Replacements in a minibinder against emfourin

The target was emfourin, a protealysin inhibitor from Geodermatophilus.

Target sequence: MTQRIQVEVTRTGGFGGLMTSRSADTDALPPEDARRLAELVDGLDLEALRIPPGRTRPVPDAFQYDISISRAGEHVRLRLHDPDVPAELRPLIQFVLQRT

Starting binder sequence: GIEITREDLELIFSSLIRRLRGKVSKKLIDKLKRAWKKFMSELDKNMSRIQKIFASVEDSAEFRAAVKAFFELFFKEFGFPDEEQREILRIFN

In silico complex, binder last:
């Protein structure tokens, strides 16, 4: 197995003020899910993600995402409002939030 | 997609009622609450249809539209007159 990857996603807001927090850890996942998590994280340019997004366009009832990614001693922490979430990050967010 | 729980639906309905306070009659608010109580008592029977509404949601705009679509389904199920539906759904404008 490659290096351990840990991801945590908290989605807050939206209509109703919902809150969902989920995590995924390659050491705790079934092998096929661990491979998918690794693919999703390895496909990201983590250094580019550290660059703050541009100005946020107002969106009614916006979600906010708090995302933590740990890989091989790298730690990235992001706070993003919709619509500022980079498109390449959305599959990872979805994968993690679908965990039960 | 977004998986919707019973708790999420209660939060969504509470938000609807809060936004309607002072904008529609108390009679309409009470009607909404009675219909909601019945809907939630039968929630298990409806949950598959509800999850389908939210199945493709990826962002906030899609979520807001899905909430609107959910209430449209709810209004149709309980036979709300078109004028009442328009009055309530104005909050999504």
């Amino acid at each position: 197995m490659t290096q351990r990857i840990q991801v945590e996603v908290t989605r807050t807001g939206g209509f109703g003020g919902l809150m969902t927090s989920r995590s995924a850890d390659t050491d705790a996942l079934p092998p096929e899910d661990a491979r998918r998590l690794a693919e999703l994280v390895d496909g990201l340019d983590l250094e580019a993600l550290r660059i703050p997004p541009g100005r946020t366009r107002p969106v009614p009832d916006a979600f906010q995402y708090d995302i933590s990614i740990s890989r091989a001693g790298e730690h990235v922490r992001l706070r993003l409002h919709d619509p500022d979430v980079p498109a390449e990050l959305r599959p990872l967010i979805q994968f993690v939030l679908q965990r039960t | 997609g977004i998986e919707i729980t019973r708790e999420d639906l209660e939060l969504i309905f509470s938000s609807l009622i809060r936004r309607l306070r002072g904008k529609v009659s108390k009679k309409l608010i009470d009607k909404l609450k009675r219909a909601w109580k019945k809907f939630m008592s039968e929630l298990d029977k409806n949950m598959s249809r509800i999850q389908k509404i939210f199945a493709s949601v990826e962002d906030s705009a899609e979520f807001r539209a899905a909430v609107k679509a959910f209430f449209e389904l709810f209004f149709k199920e309980f036979g709300f007159p078109d004028e009442e539906q328009r009055e309530i759904l104005r909050i999504f404008n």

All structures and binding outcomes here are predictions, with no experiment behind them.

The predicted affinity of the D8I, S15I, S60N mutant came out far behind the starting design, which remained the reference. Binder D8 and S15, in helix 1, had rested against target L18 and F15, respectively, while S60, in helix 3, had hydrogen-bonded to target D82 and the backbone of target F63. The mutant had no reliable docking position, and the loss could not be assigned to any one replacement.

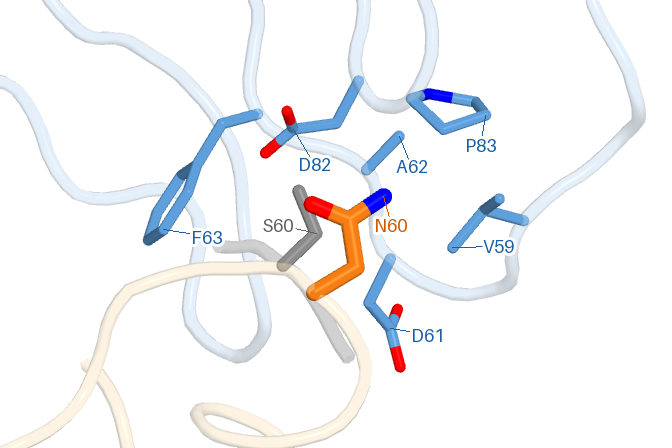
S60N overlaid on the earlier pose near target A62, F63 and D82, with the old side chain gray, the new one orange and target residues blue. Throughout, dashed lines are the polar contacts of just the one model drawn; only those that persist from model to model count as bonds in the text.

With I12Y, modelled target engagement fell sharply below the reference. Binder I12, in helix 1, had lain against target F15, and the mutant could not be placed with confidence. The bulkier tyrosine may not have fitted beside that ring.

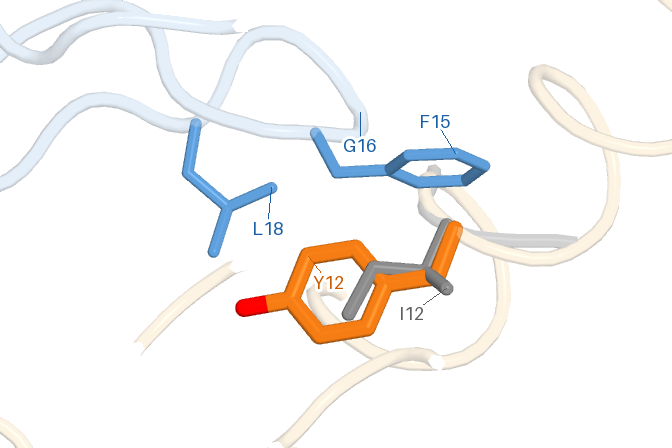
I12Y overlaid on the earlier pose near target F15, G16 and L18.

E58D pushed predicted binding upward, and this mutant became the reference. Both acids at this binder loop position only grazed target Y65, R90 and Q94, so the contacts did not explain the gain.

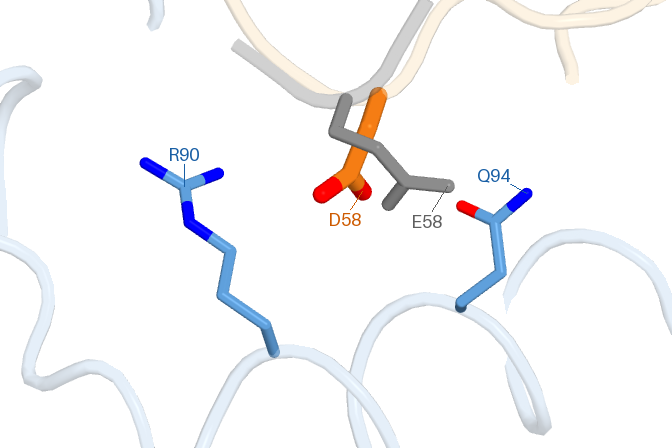
E58D beside target R90 and Q94.

According to the model, F92D likely diminished binding greatly. Binder F92, in helix 4, had packed against target F15, and the mutant had no dependable pose. Putting a charge in place of a nonpolar ring probably disrupted the hydrophobic surroundings of F15.

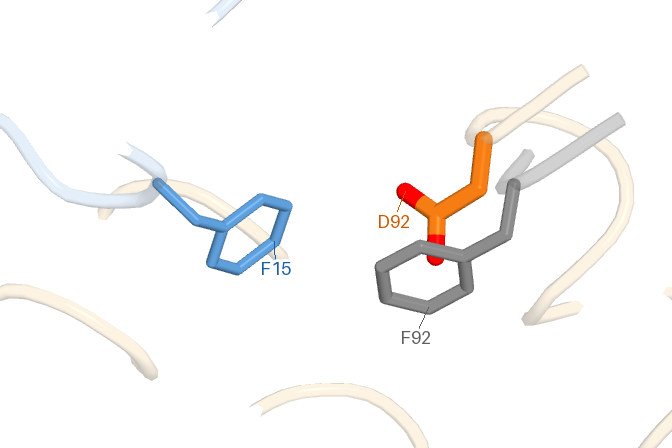
F92D beside target F15.

The computed affinity of D59E came out behind the reference. In the binder loop, D59 had only brushed target F63, Y65, D82 and R90. The longer glutamate formed a salt bridge with R90, but binder R64 lost its packing against target D61. The new ion pair may have come at the expense of fit elsewhere.

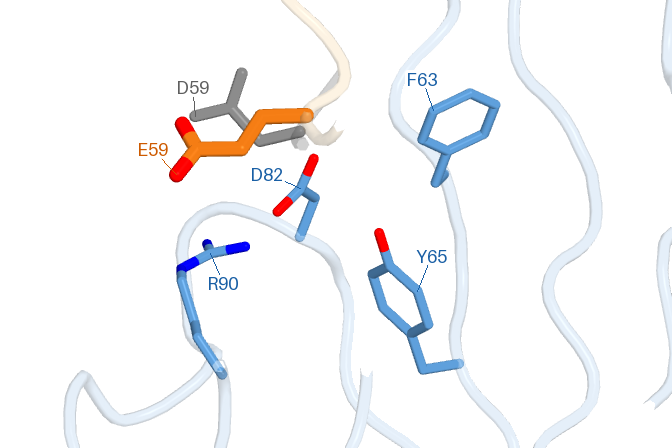
D59E among target F63, Y65, D82 and R90.

Predicted engagement was greatly reduced by R19L, R64K and F71I together. In binder helix 1, leucine kept R19's contact with target F15 but could not reproduce its salt bridge to target D61. In helix 3, R64 had also bridged to D61 and lain against target P60, whereas lysine held no lasting contact despite its charge. Binder F71's faint contact with F15 disappeared, as did packing from binder I91. The lost bridges were plausible causes, though neither was isolated.

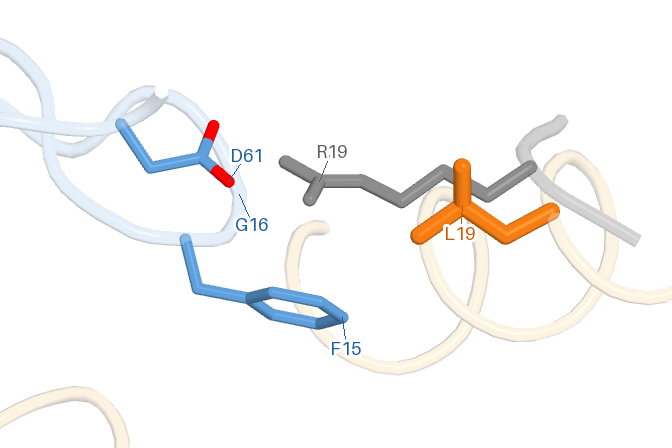
R19L beside target F15, G16 and D61.

L11K moved predicted binding essentially nowhere, and the reference stood. Binder L11, in helix 1, had packed against target L18, while lysine only skimmed target G16, G17 and L18. That leucine contact therefore seemed dispensable, at least with a long side chain in its place.

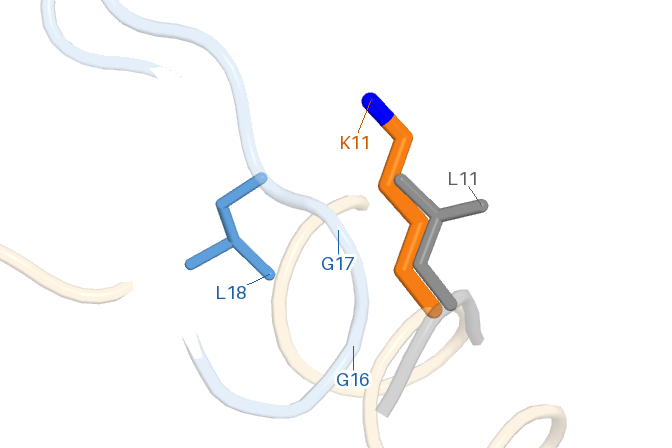
L11K beside target G16, G17 and L18.

The model indicated that I2R likely weakened binding. Binder I2, in the N-terminal loop, had rested on target R11 and F63. Arginine instead hydrogen-bonded to target T20 and lay against target R22. Repulsion between the arginines, along with the lost nonpolar packing, may have outweighed the new bond.

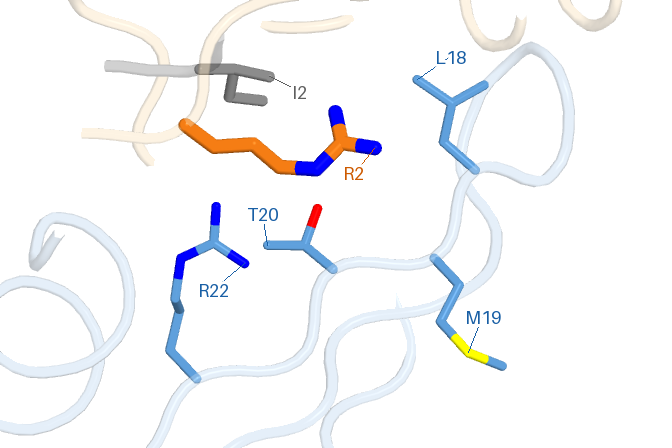
I2R near target T20 and R22, with the old binder overlaid on the new pose.

The expected affinity of R19G came out far behind the reference, and no trustworthy pose emerged. Glycine removed the binder side chain that had covered target F15 and paired with target D61. Its flexibility may also have destabilized helix 1.

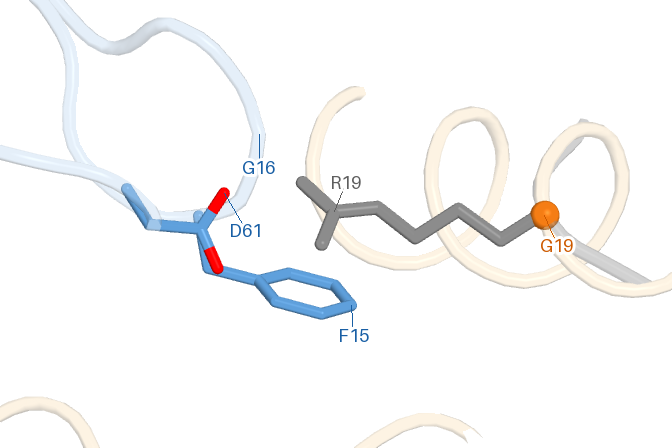
R19G overlaid on the earlier pose near target F15, G16 and D61.

With D58Y, modelled engagement was lower than in the reference. Tyrosine lay against target Q94, which the binder's aspartate had only grazed, so added contact did not bring a benefit. Giving up a negative charge near target R90 was one possible cost.

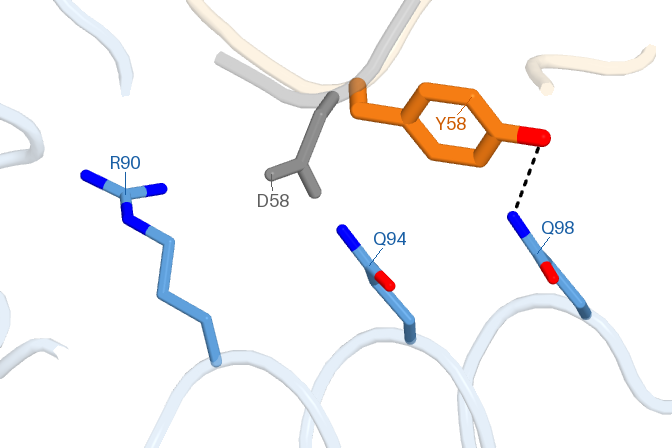
D58Y beside target R90, Q94 and Q98.

Together, L11A, D58N and D59L pushed predicted binding far downward. Binder A11 scarcely reached target L18, and L59 only brushed target D82 and R90, although the backbone of N58 gained a hydrogen bond to R90. Neutralizing both loop acids near that arginine may have hurt, but their effect could not be separated from the shortening at position 11.

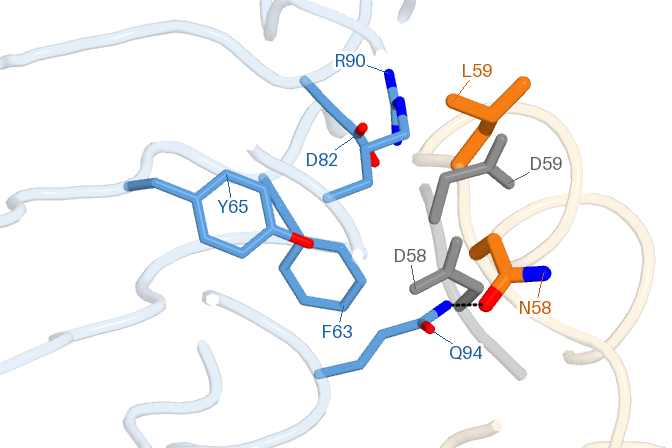
D58N and D59L among target Y65, D82, R90 and Q94.

By the model's account, L11A, L16I and D58A likely diminished binding severely. Binder A11 again gave up packing on target L18, and A58 remained as peripheral as aspartate. In helix 1, I16 met target F15 more closely than leucine had, but binder S15 and I91 lost their contacts with it. The fit around that ring may have shifted, with no single replacement clearly responsible.

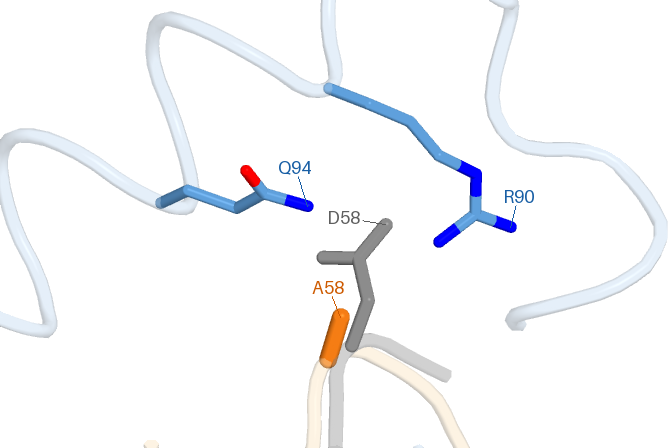
D58A beside target R90 and Q94.

The predicted affinity of R19F came out far behind the reference. Phenylalanine still touched target F15, but the salt bridge to target D61 was gone, and binder R64 no longer packed against target P60 or D61. As with leucine and glycine here, the result suggested that position 19 needed arginine's charge and reach.

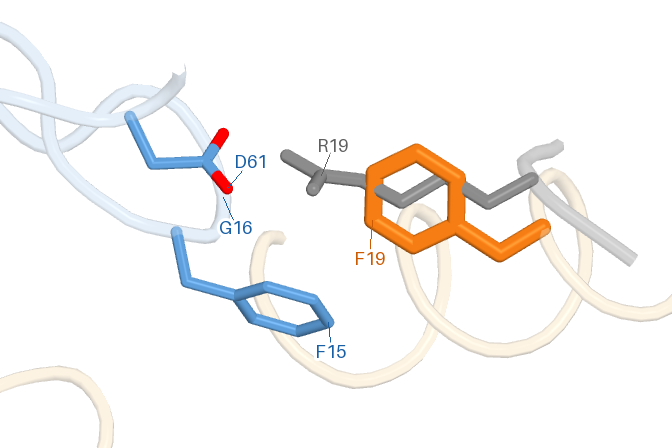
R19F beside target F15, G16 and D61.

With S15D, D58E and F63H, computed engagement improved, making this mutant the reference. Binder D15 kept serine's contact with target F15 and added packing and a hydrogen bond at the backbone of target G16. In helix 3, binder H63 lost phenylalanine's contact with target L18, retained those with target G14, F15 and F63, and hydrogen-bonded to the F15 backbone.

Binder position 58, back to its original glutamate, now made backbone hydrogen bonds to target Y65 and R90 and lay against target Q94. Binder I2 moved from target R11 and F63 to L97. Glycine-rich loops leave their backbone accessible, so polar partners plausibly suited this part of the target, but the gain belonged to the replacements as a set.

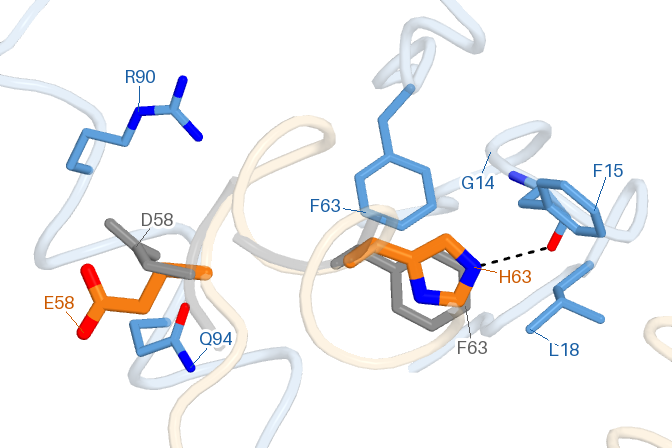
F63H and D58E near target G14, F15, L18, F63, R90 and Q94.

G1Q left predicted binding about where it was, and the reference was kept. The binder's first residue hydrogen-bonded to target Q98 backbone to backbone in both designs, which probably explained why the side chain mattered little.

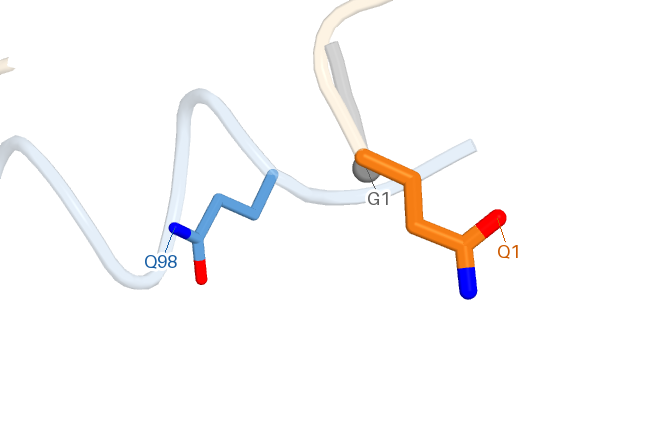
G1Q beside target Q98.

From what the model showed, H63Y likely diminished binding. Tyrosine kept the hydrogen bond to the target F15 backbone and regained contact with target L18. However, binder E58 lost its bond to target Y65, binder I2 returned from target L97 to R11 and F63, and binder S60 exchanged packing on target F63 for a bond to its backbone. The larger ring may have seated the binder less favorably.

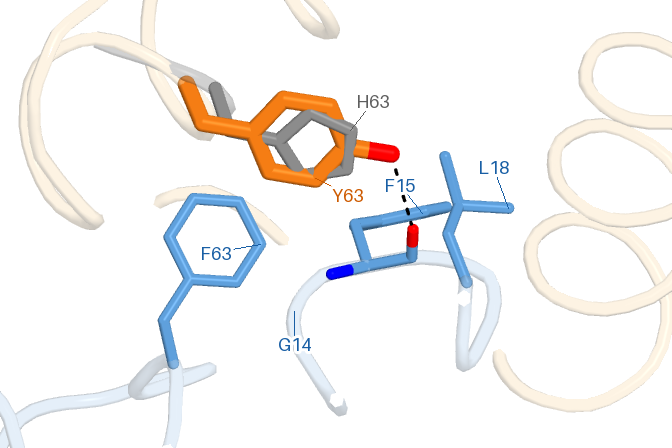
H63Y among target G14, F15, L18 and F63.

The modelled affinity of the R64L, V67M, F92I mutant came out far behind the reference. Binder M67, in helix 3, and I92 still touched target F15, as their predecessors had, but binder I91 no longer did. Leucine at binder position 64 lost both the packing against target P60 and D61 and the salt bridge to D61, while S60 again traded packing on target F63 for a hydrogen bond. Losing arginine was a likely contributor, though it was never tested alone.

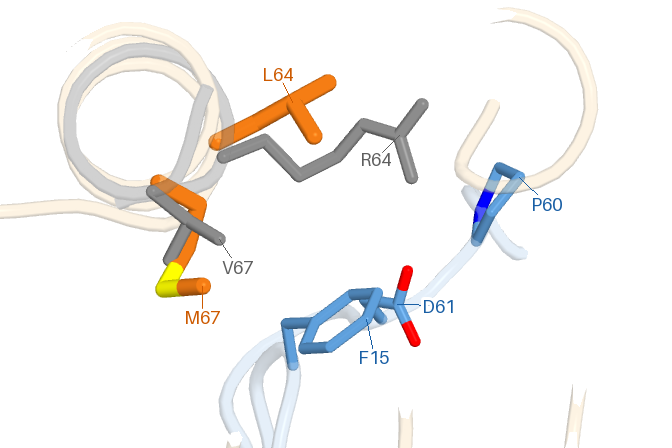
R64L and V67M near target F15, P60 and D61.

The best design overall was the S15D, D58E, F63H mutant, with a confidently modelled interface and predicted binding far better than the start. Because D58E undid E58D, it differed from the starting binder only by S15D and F63H.

Final binder sequence: GIEITREDLELIFSDLIRRLRGKVSKKLIDKLKRAWKKFMSELDKNMSRIQKIFASVEDSAEHRAAVKAFFELFFKEFGFPDEEQREILRIFN

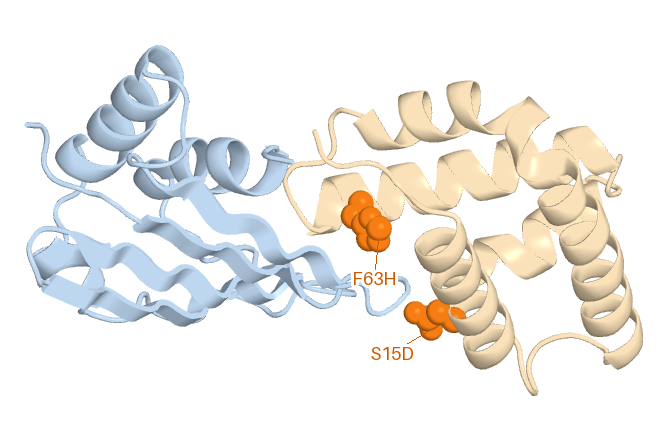
The final complex, with the target pale blue, the binder pale orange and side chains that differ from the start shown as orange spheres.

The predictions favored a binder that enclosed target F15 with nonpolar side chains: I12, L16, V67, I91 and F92. Beside that pocket, they favored arginines at binder positions 19 and 64 to pair with target D61, with the firmest evidence at 19. The best design also bonded the target's glycine-rich loop backbone through binder D15 and H63, and held target D82 through the small, polar binder S60.

At the edges, the predictions favored isoleucine over arginine at binder position 2 and acids at 58 and 59. Aspartate was preferred to glutamate at 59, while the choice at 58 may have depended on the other replacements. Position 1 tolerated glutamine and position 11 lysine. The changes to avoid were tyrosine at binder positions 12, 58 or 63, a negative charge at 92, and loss of R19. New contacts often accompanied poorer predicted binding, so each had to be weighed against what the rest of the interface gave up.